# Changing a minibinder against a Streptomyces DUF4304 domain-containing protein

Target, a DUF4304 domain-containing protein from Streptomyces: MKELSDFLKEFVTPKLKPLGFRKKGQLYRLDGDSGDVAFISFAPMRIDPCAVVFHVSCLFVPEPYWQFLNRQYMVAGVPEVNQSGALASYSLMPPDSAAHDPASWGVDRTRWAFGDRNRAEVGKVLGEALVAEVPRIRQLLVRENLLAAIQSPETPSIRRRGALQSELLLMVDDYPREKLQDLLSRIDEDHPFIELFTRWADMRRGLLP

Starting binder: MSDREQLEQIKKLFEEAKEDVKKNGASMETLDRISFLYYMLEDLLDDNPGDPELYKQLEEAAKEVYEVLKEVRKEVRAR

All structures and outcomes here were predicted by computer, and none was checked by experiment.

## 1. Y38W

Following Y38W, the binder was predicted to bind far more weakly. Y38, on its second helix, had rested against target P192 and F193. The candidate could not be placed reliably on the target, so there were no new contacts to inspect. The larger tryptophan ring may have been hard to accommodate in this sequence.

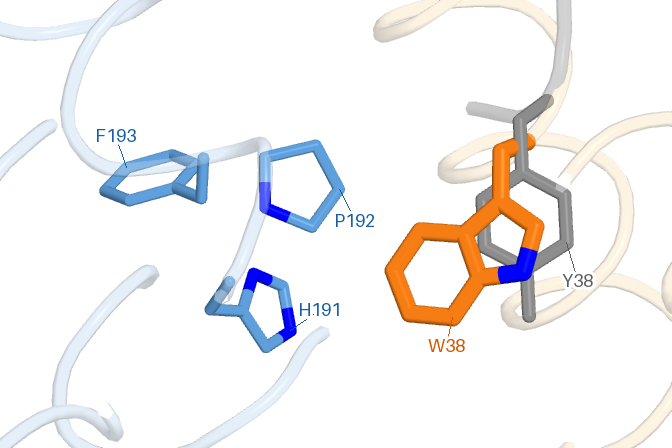
Y38W beside target H191, P192 and F193, with the old side chain gray, the new one orange and target residues blue. The close-ups each come from a single predicted structure, whose polar contacts are dashed; only those that persist from model to model count as bonds in the text.

## 2. L13Y + Y39R + R73D

Applied to the parent sequence, L13Y + Y39R + R73D strongly disfavored predicted binding, leaving no dependable model of the complex. Binder L13 had touched target G77 and V78, Y39 had sat among aromatic residues beside target R161, and R73 had paired with target E195. The last two changes risked putting like charges together, although the loss could not be assigned to any one change.

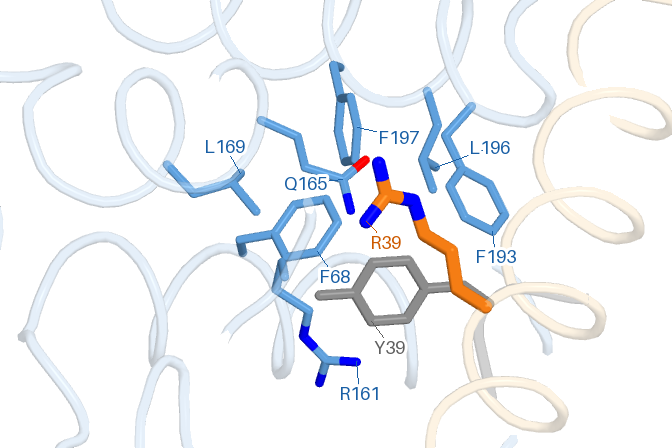
Y39R, overlaid on the earlier design's pose, with target F68, R161, Q165, L169, F193, L196 and F197.

## 3. R77H

R77H was computed to reduce affinity greatly. From the binder's third helix, R77 had formed salt bridges with target D190 and E195 and a hydrogen bond to the E189 backbone. Histidine is shorter and mostly uncharged, so it probably could not replace these links, but the candidate's position was too uncertain to tell.

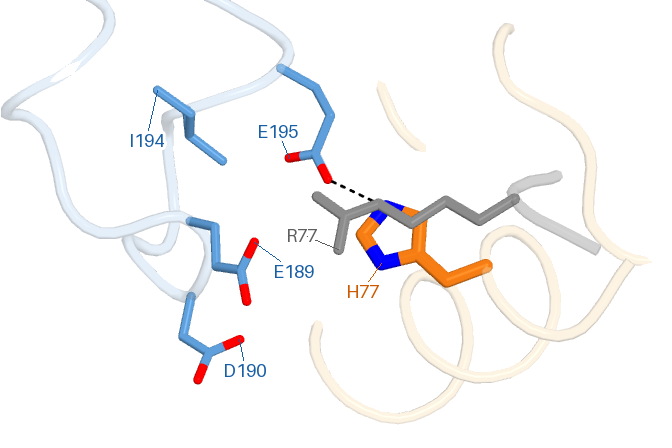
R77H with target E189, D190, I194 and E195.

## 4. Q9L

Predicted affinity after Q9L stood above that of the parent sequence. Q9, on the binder's first helix, had only grazed target V78 and P79, whereas leucine settled against P79. A nonpolar side chain plausibly suited this nonpolar loop better than an amide did. The candidate became the parent sequence.

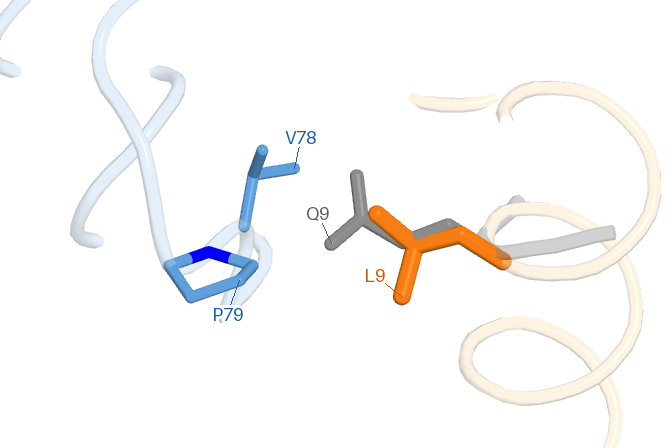
Q9L beside target V78 and P79.

## 5. R77K

Once R77K was in the sequence, expected affinity was lower. Lysine kept the positive charge but merely brushed target E195, losing the arginine's bonds to E189, D190 and E195. Charge alone seemed insufficient: arginine reaches farther, and its broad guanidinium group can engage several partners together.

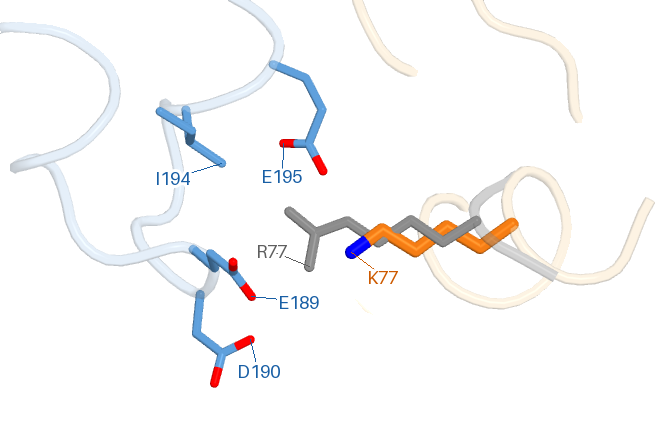
R77K with target E189, D190, I194 and E195.

## 6. R73E

Following R73E, modelled binding was much weaker, and no trustworthy arrangement emerged. R73, on the binder's third helix, had hydrogen-bonded to the backbone of target D190, H191 and P192 and formed a salt bridge with E195. Glutamate cannot donate those hydrogen bonds, and this acidic patch probably repelled it.

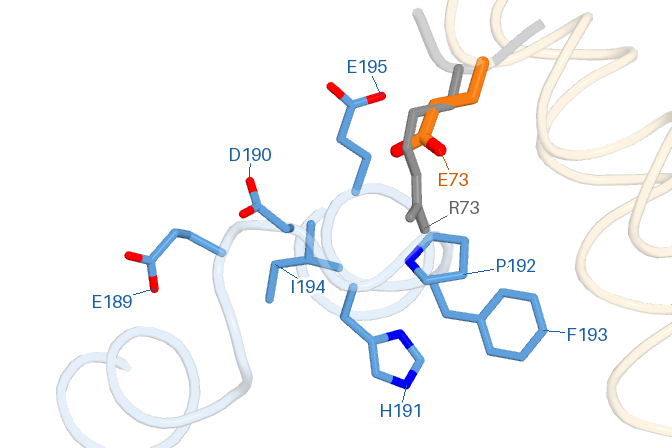
R73E beside the target stretch from E189 to E195.

## 7. Y39W

Applied to the parent sequence, Y39W favored predicted binding. On the binder's second helix, tyrosine had hydrogen-bonded to target Y65 and R161 while lying against F68, R161, F193 and F197. Tryptophan gave up those bonds but kept the packing and extended it to Y65, suggesting that a broad ring mattered more than a hydroxyl in this aromatic pocket. Binder D32 and E42 also gained contact with target L196 and F193, respectively. The change was carried forward.

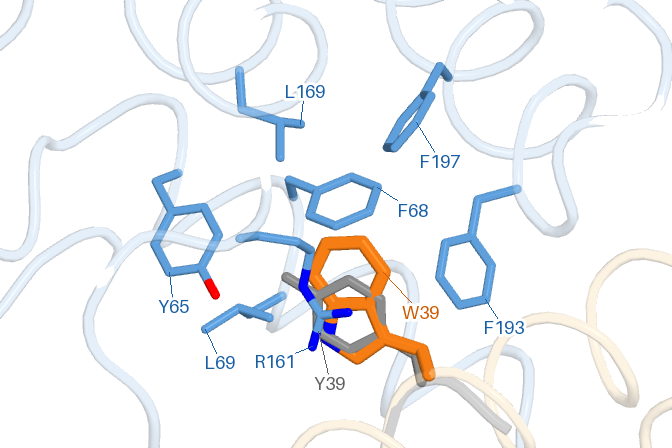
Y39W among target Y65, F68, L69, R161, L169, F193 and F197.

## 8. L13Y

Computed affinity after L13Y fell below that of the parent sequence. On the binder's first helix, tyrosine kept leucine's contacts with target G77 and V78, reached P79 and hydrogen-bonded to the G77 backbone. Other contacts appeared elsewhere, while binder E42 left target F193. With these gains, the contacts did not readily explain the decline.

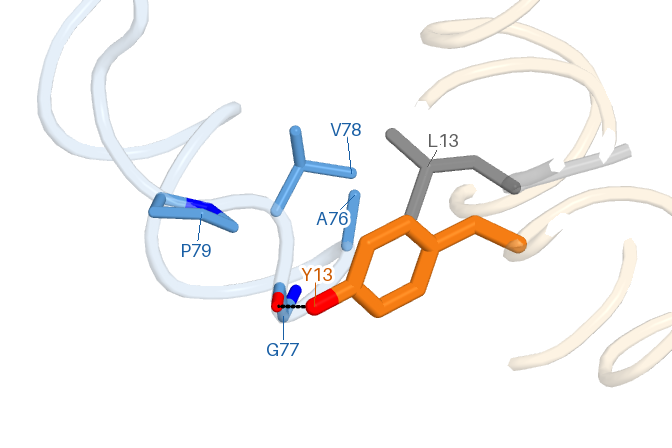
L13Y beside target A76, G77, V78 and P79.

## 9. Q6M + D32L + D46E

With Q6M + D32L + D46E in place, predicted affinity was higher. On the binder's second helix, L32 exchanged aspartate's salt bridges with target R71 and R199 for packing against E195 and R199, while keeping L196. Binder M6 lightly touched target V81, and position 46 traded a backbone hydrogen bond with target R159 for contact with R160.

Exposed salt bridges often contribute little because water competes for the charges, so nonpolar packing may have been a good exchange. No change was tested alone, and all three entered the parent sequence.

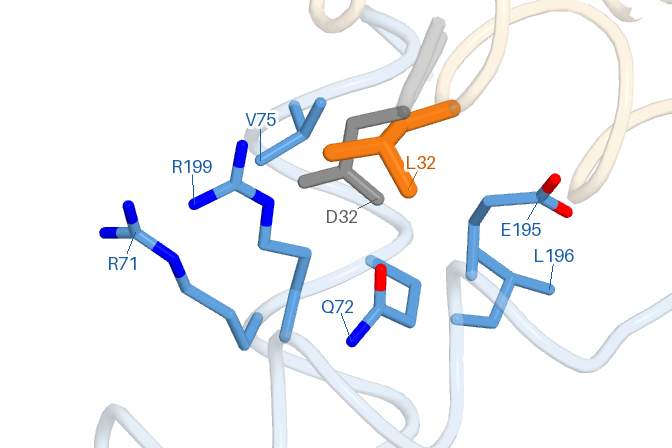
D32L with target R71, Q72, V75, E195, L196 and R199.

## 10. F36S

Following F36S, the binder was predicted to bind about as strongly as before. F36, midway along its second helix, had lain against target L69, Q72, Y73 and L196. Serine hydrogen-bonded to Q72 and touched A76, while binder L37 reached target A76 and W39 reached target L196. These adjustments may have offset the missing ring. The parent sequence kept F36.

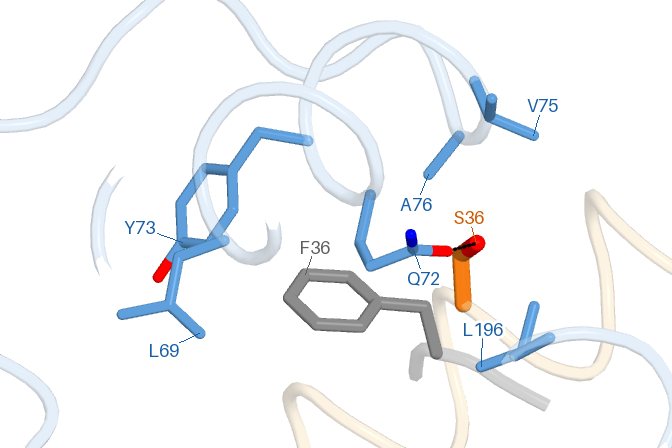
F36S with target L69, Q72, Y73, V75, A76 and L196.

## 11. L31R

Introduced into the parent sequence, L31R disfavored modelled binding. L31, on the binder's second helix, had leaned on target E195, and arginine formed a salt bridge with it instead. Binder R73 and R77 already paired with that glutamate, so another positive charge may have crowded the site for little return.

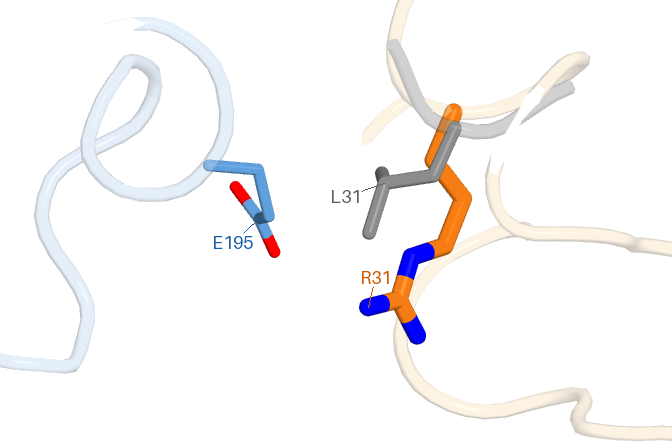
L31R beside target E195.

## 12. L31F + E46V + G50A

L31F + E46V + G50A was roughly neutral for computed affinity and was not retained. Binder F31 still met target E195, and V46 still met target R160. In a binder loop, position 50 shifted from glancing contact with target P44 through I47 to equally faint contact with R111. The preserved packing was consistent with the unchanged outcome.

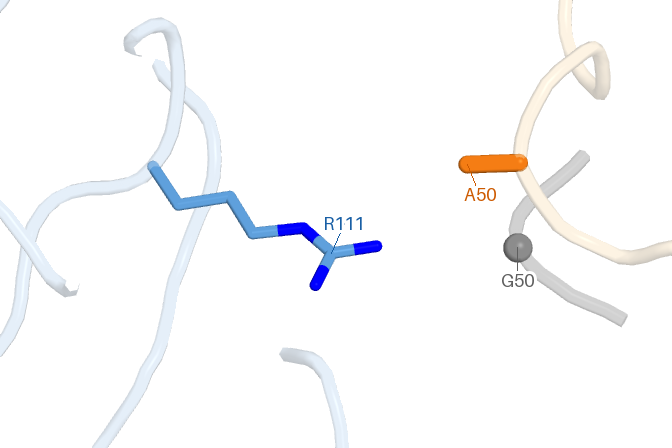
G50A near target R111, with the old binder overlaid on the new pose.

## 13. L13V + L32E + L69H

Expected affinity after L13V + L32E + L69H stood below that of the parent sequence. The binder's shorter V13 only skimmed target A76 and V78, while E32 restored salt bridges to target R71 and R199. Binder H69 gained a hydrogen bond to the target P192 backbone as R73 lost its own, and binder F36 parted from target L196. Lost nonpolar packing may have outweighed the new polar links, though the individual effects were inseparable.

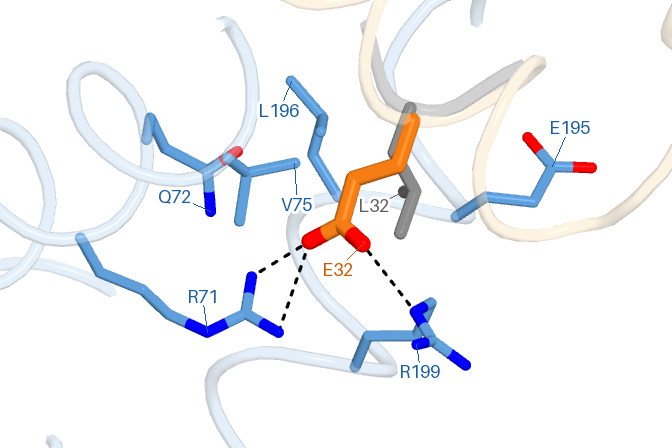
L32E with target R71, Q72, V75, E195, L196 and R199.

## 14. R79Q

Once R79Q was in the sequence, predicted affinity was essentially unchanged. Neither residue at this C-terminal binder position made lasting contact with the target, which probably explained the indifference. The change was not kept.

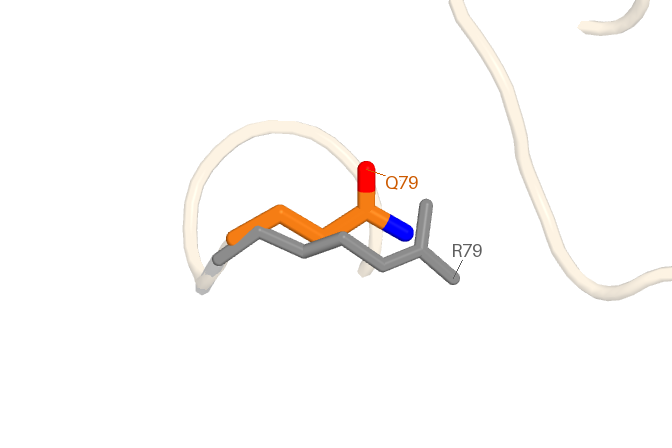
R79Q, with no target residue near enough to be drawn.

## 15. Y38W + Y66M + R77G

Following Y38W + Y66M + R77G, modelled binding was weaker. Binder M66 lost the tyrosine's contact with target P192, and glycine at binder position 77 lost the bonds to target E189, D190 and E195, both plausible costs. Binder W38 did lie against target P192 and F193, so tryptophan could fit in this setting. The contacts did not explain why this decline was milder than that of Y38W alone in the starting binder.

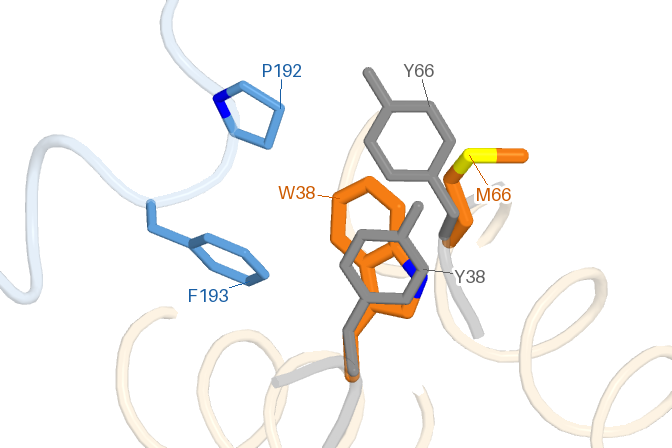
Y38W + Y66M beside target P192 and F193.

## 16. E46F + G50S + R73V

Applied to the parent sequence, E46F + G50S + R73V disfavored predicted binding. Binder F46 stayed against target R160 and S50 grazed target R111, but V73 kept none of arginine's links to target D190, H191, P192 and E195. That loss seemed the likeliest cause given R73E, although this candidate did not isolate it.

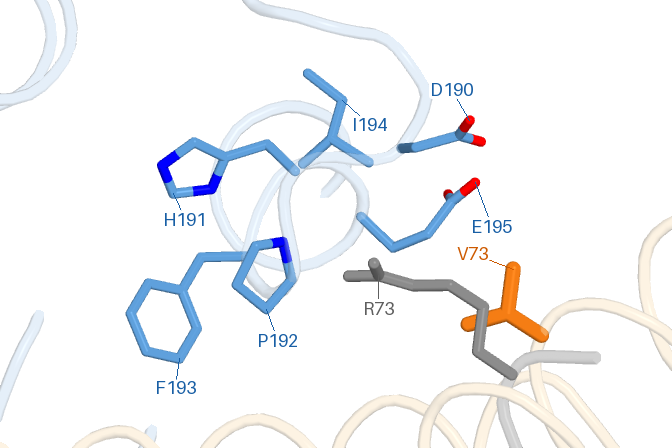
R73V beside the target stretch from D190 to E195.

## 17. L13P + E46T + L69R

L13P + E46T + L69R proved about neutral for predicted affinity and was not carried forward. Despite proline's tendency to disturb helices, binder P13 contacted target G77 and V78, while T46 remained against target R160. On the binder's third helix, R73 lost its hydrogen bonds to the target backbone, but R69 bonded to the backbone of target P192 and paired with E195. One arginine may have partly stood in for the other.

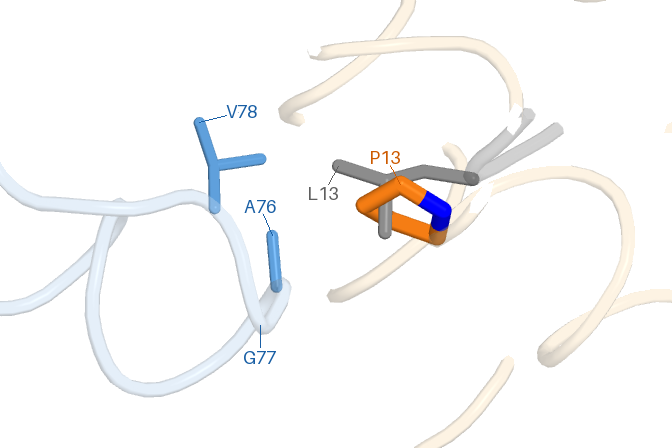
L13P beside target A76, G77 and V78.

## 18. L69F

Computed affinity after L69F stood about level with that of the parent sequence. Binder L69 had scarcely reached target P192, whereas phenylalanine packed against it. Binder S35 gained a hydrogen bond to that proline's backbone as R73 lost one, so gains and losses may have cancelled. The change was not adopted.

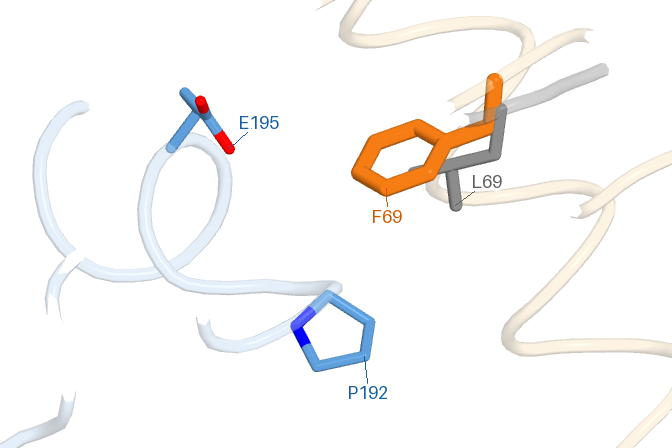
L69F with target P192 and E195.

## The best design and what the target wants

Candidate 9 was the best overall, carrying Q6M + Q9L + D32L + Y39W + D46E. It was predicted to bind far better than the starting binder, through a confidently modelled interface.

Final binder: MSDREMLELIKKLFEEAKEDVKKNGASMETLLRISFLYWMLEDLLEDNPGDPELYKQLEEAAKEVYEVLKEVRKEVRAR

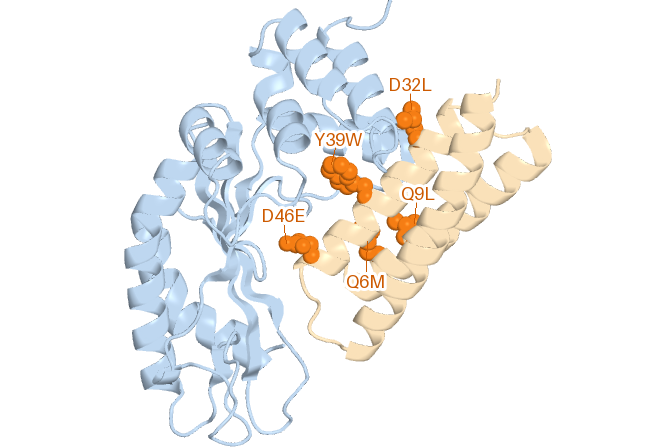
The whole final complex, with the target pale blue, the binder pale orange and side chains that differ from the start as orange spheres.

The predictions favored a largely nonpolar face on the binder's second helix, with tryptophan at 39 among target Y65, F68, F193 and F197, tyrosine at 38 against target P192 and F193, and a nonpolar residue at 31. Leucine at 32 also appeared suitable, on evidence from combined changes only. On the first helix, leucines at 9 and 13 suited the target loop at V78 and P79.

Around this face, the predictions favored complementary charge, especially binder arginines at 73 and 77 facing the target's backbone and acidic side chains between E189 and E195. Binder E42, D43 and D47 paired with target R160 or R161, though they were never varied. Binder positions 36, 46, 50, 69 and 79 tolerated at least some substitutions.

The predictions argued against shortening either key arginine, reversing the charge at 73, or making the single changes L13Y, L31R and Y38W. They also showed that an added hydrogen bond or salt bridge did not by itself make a better candidate.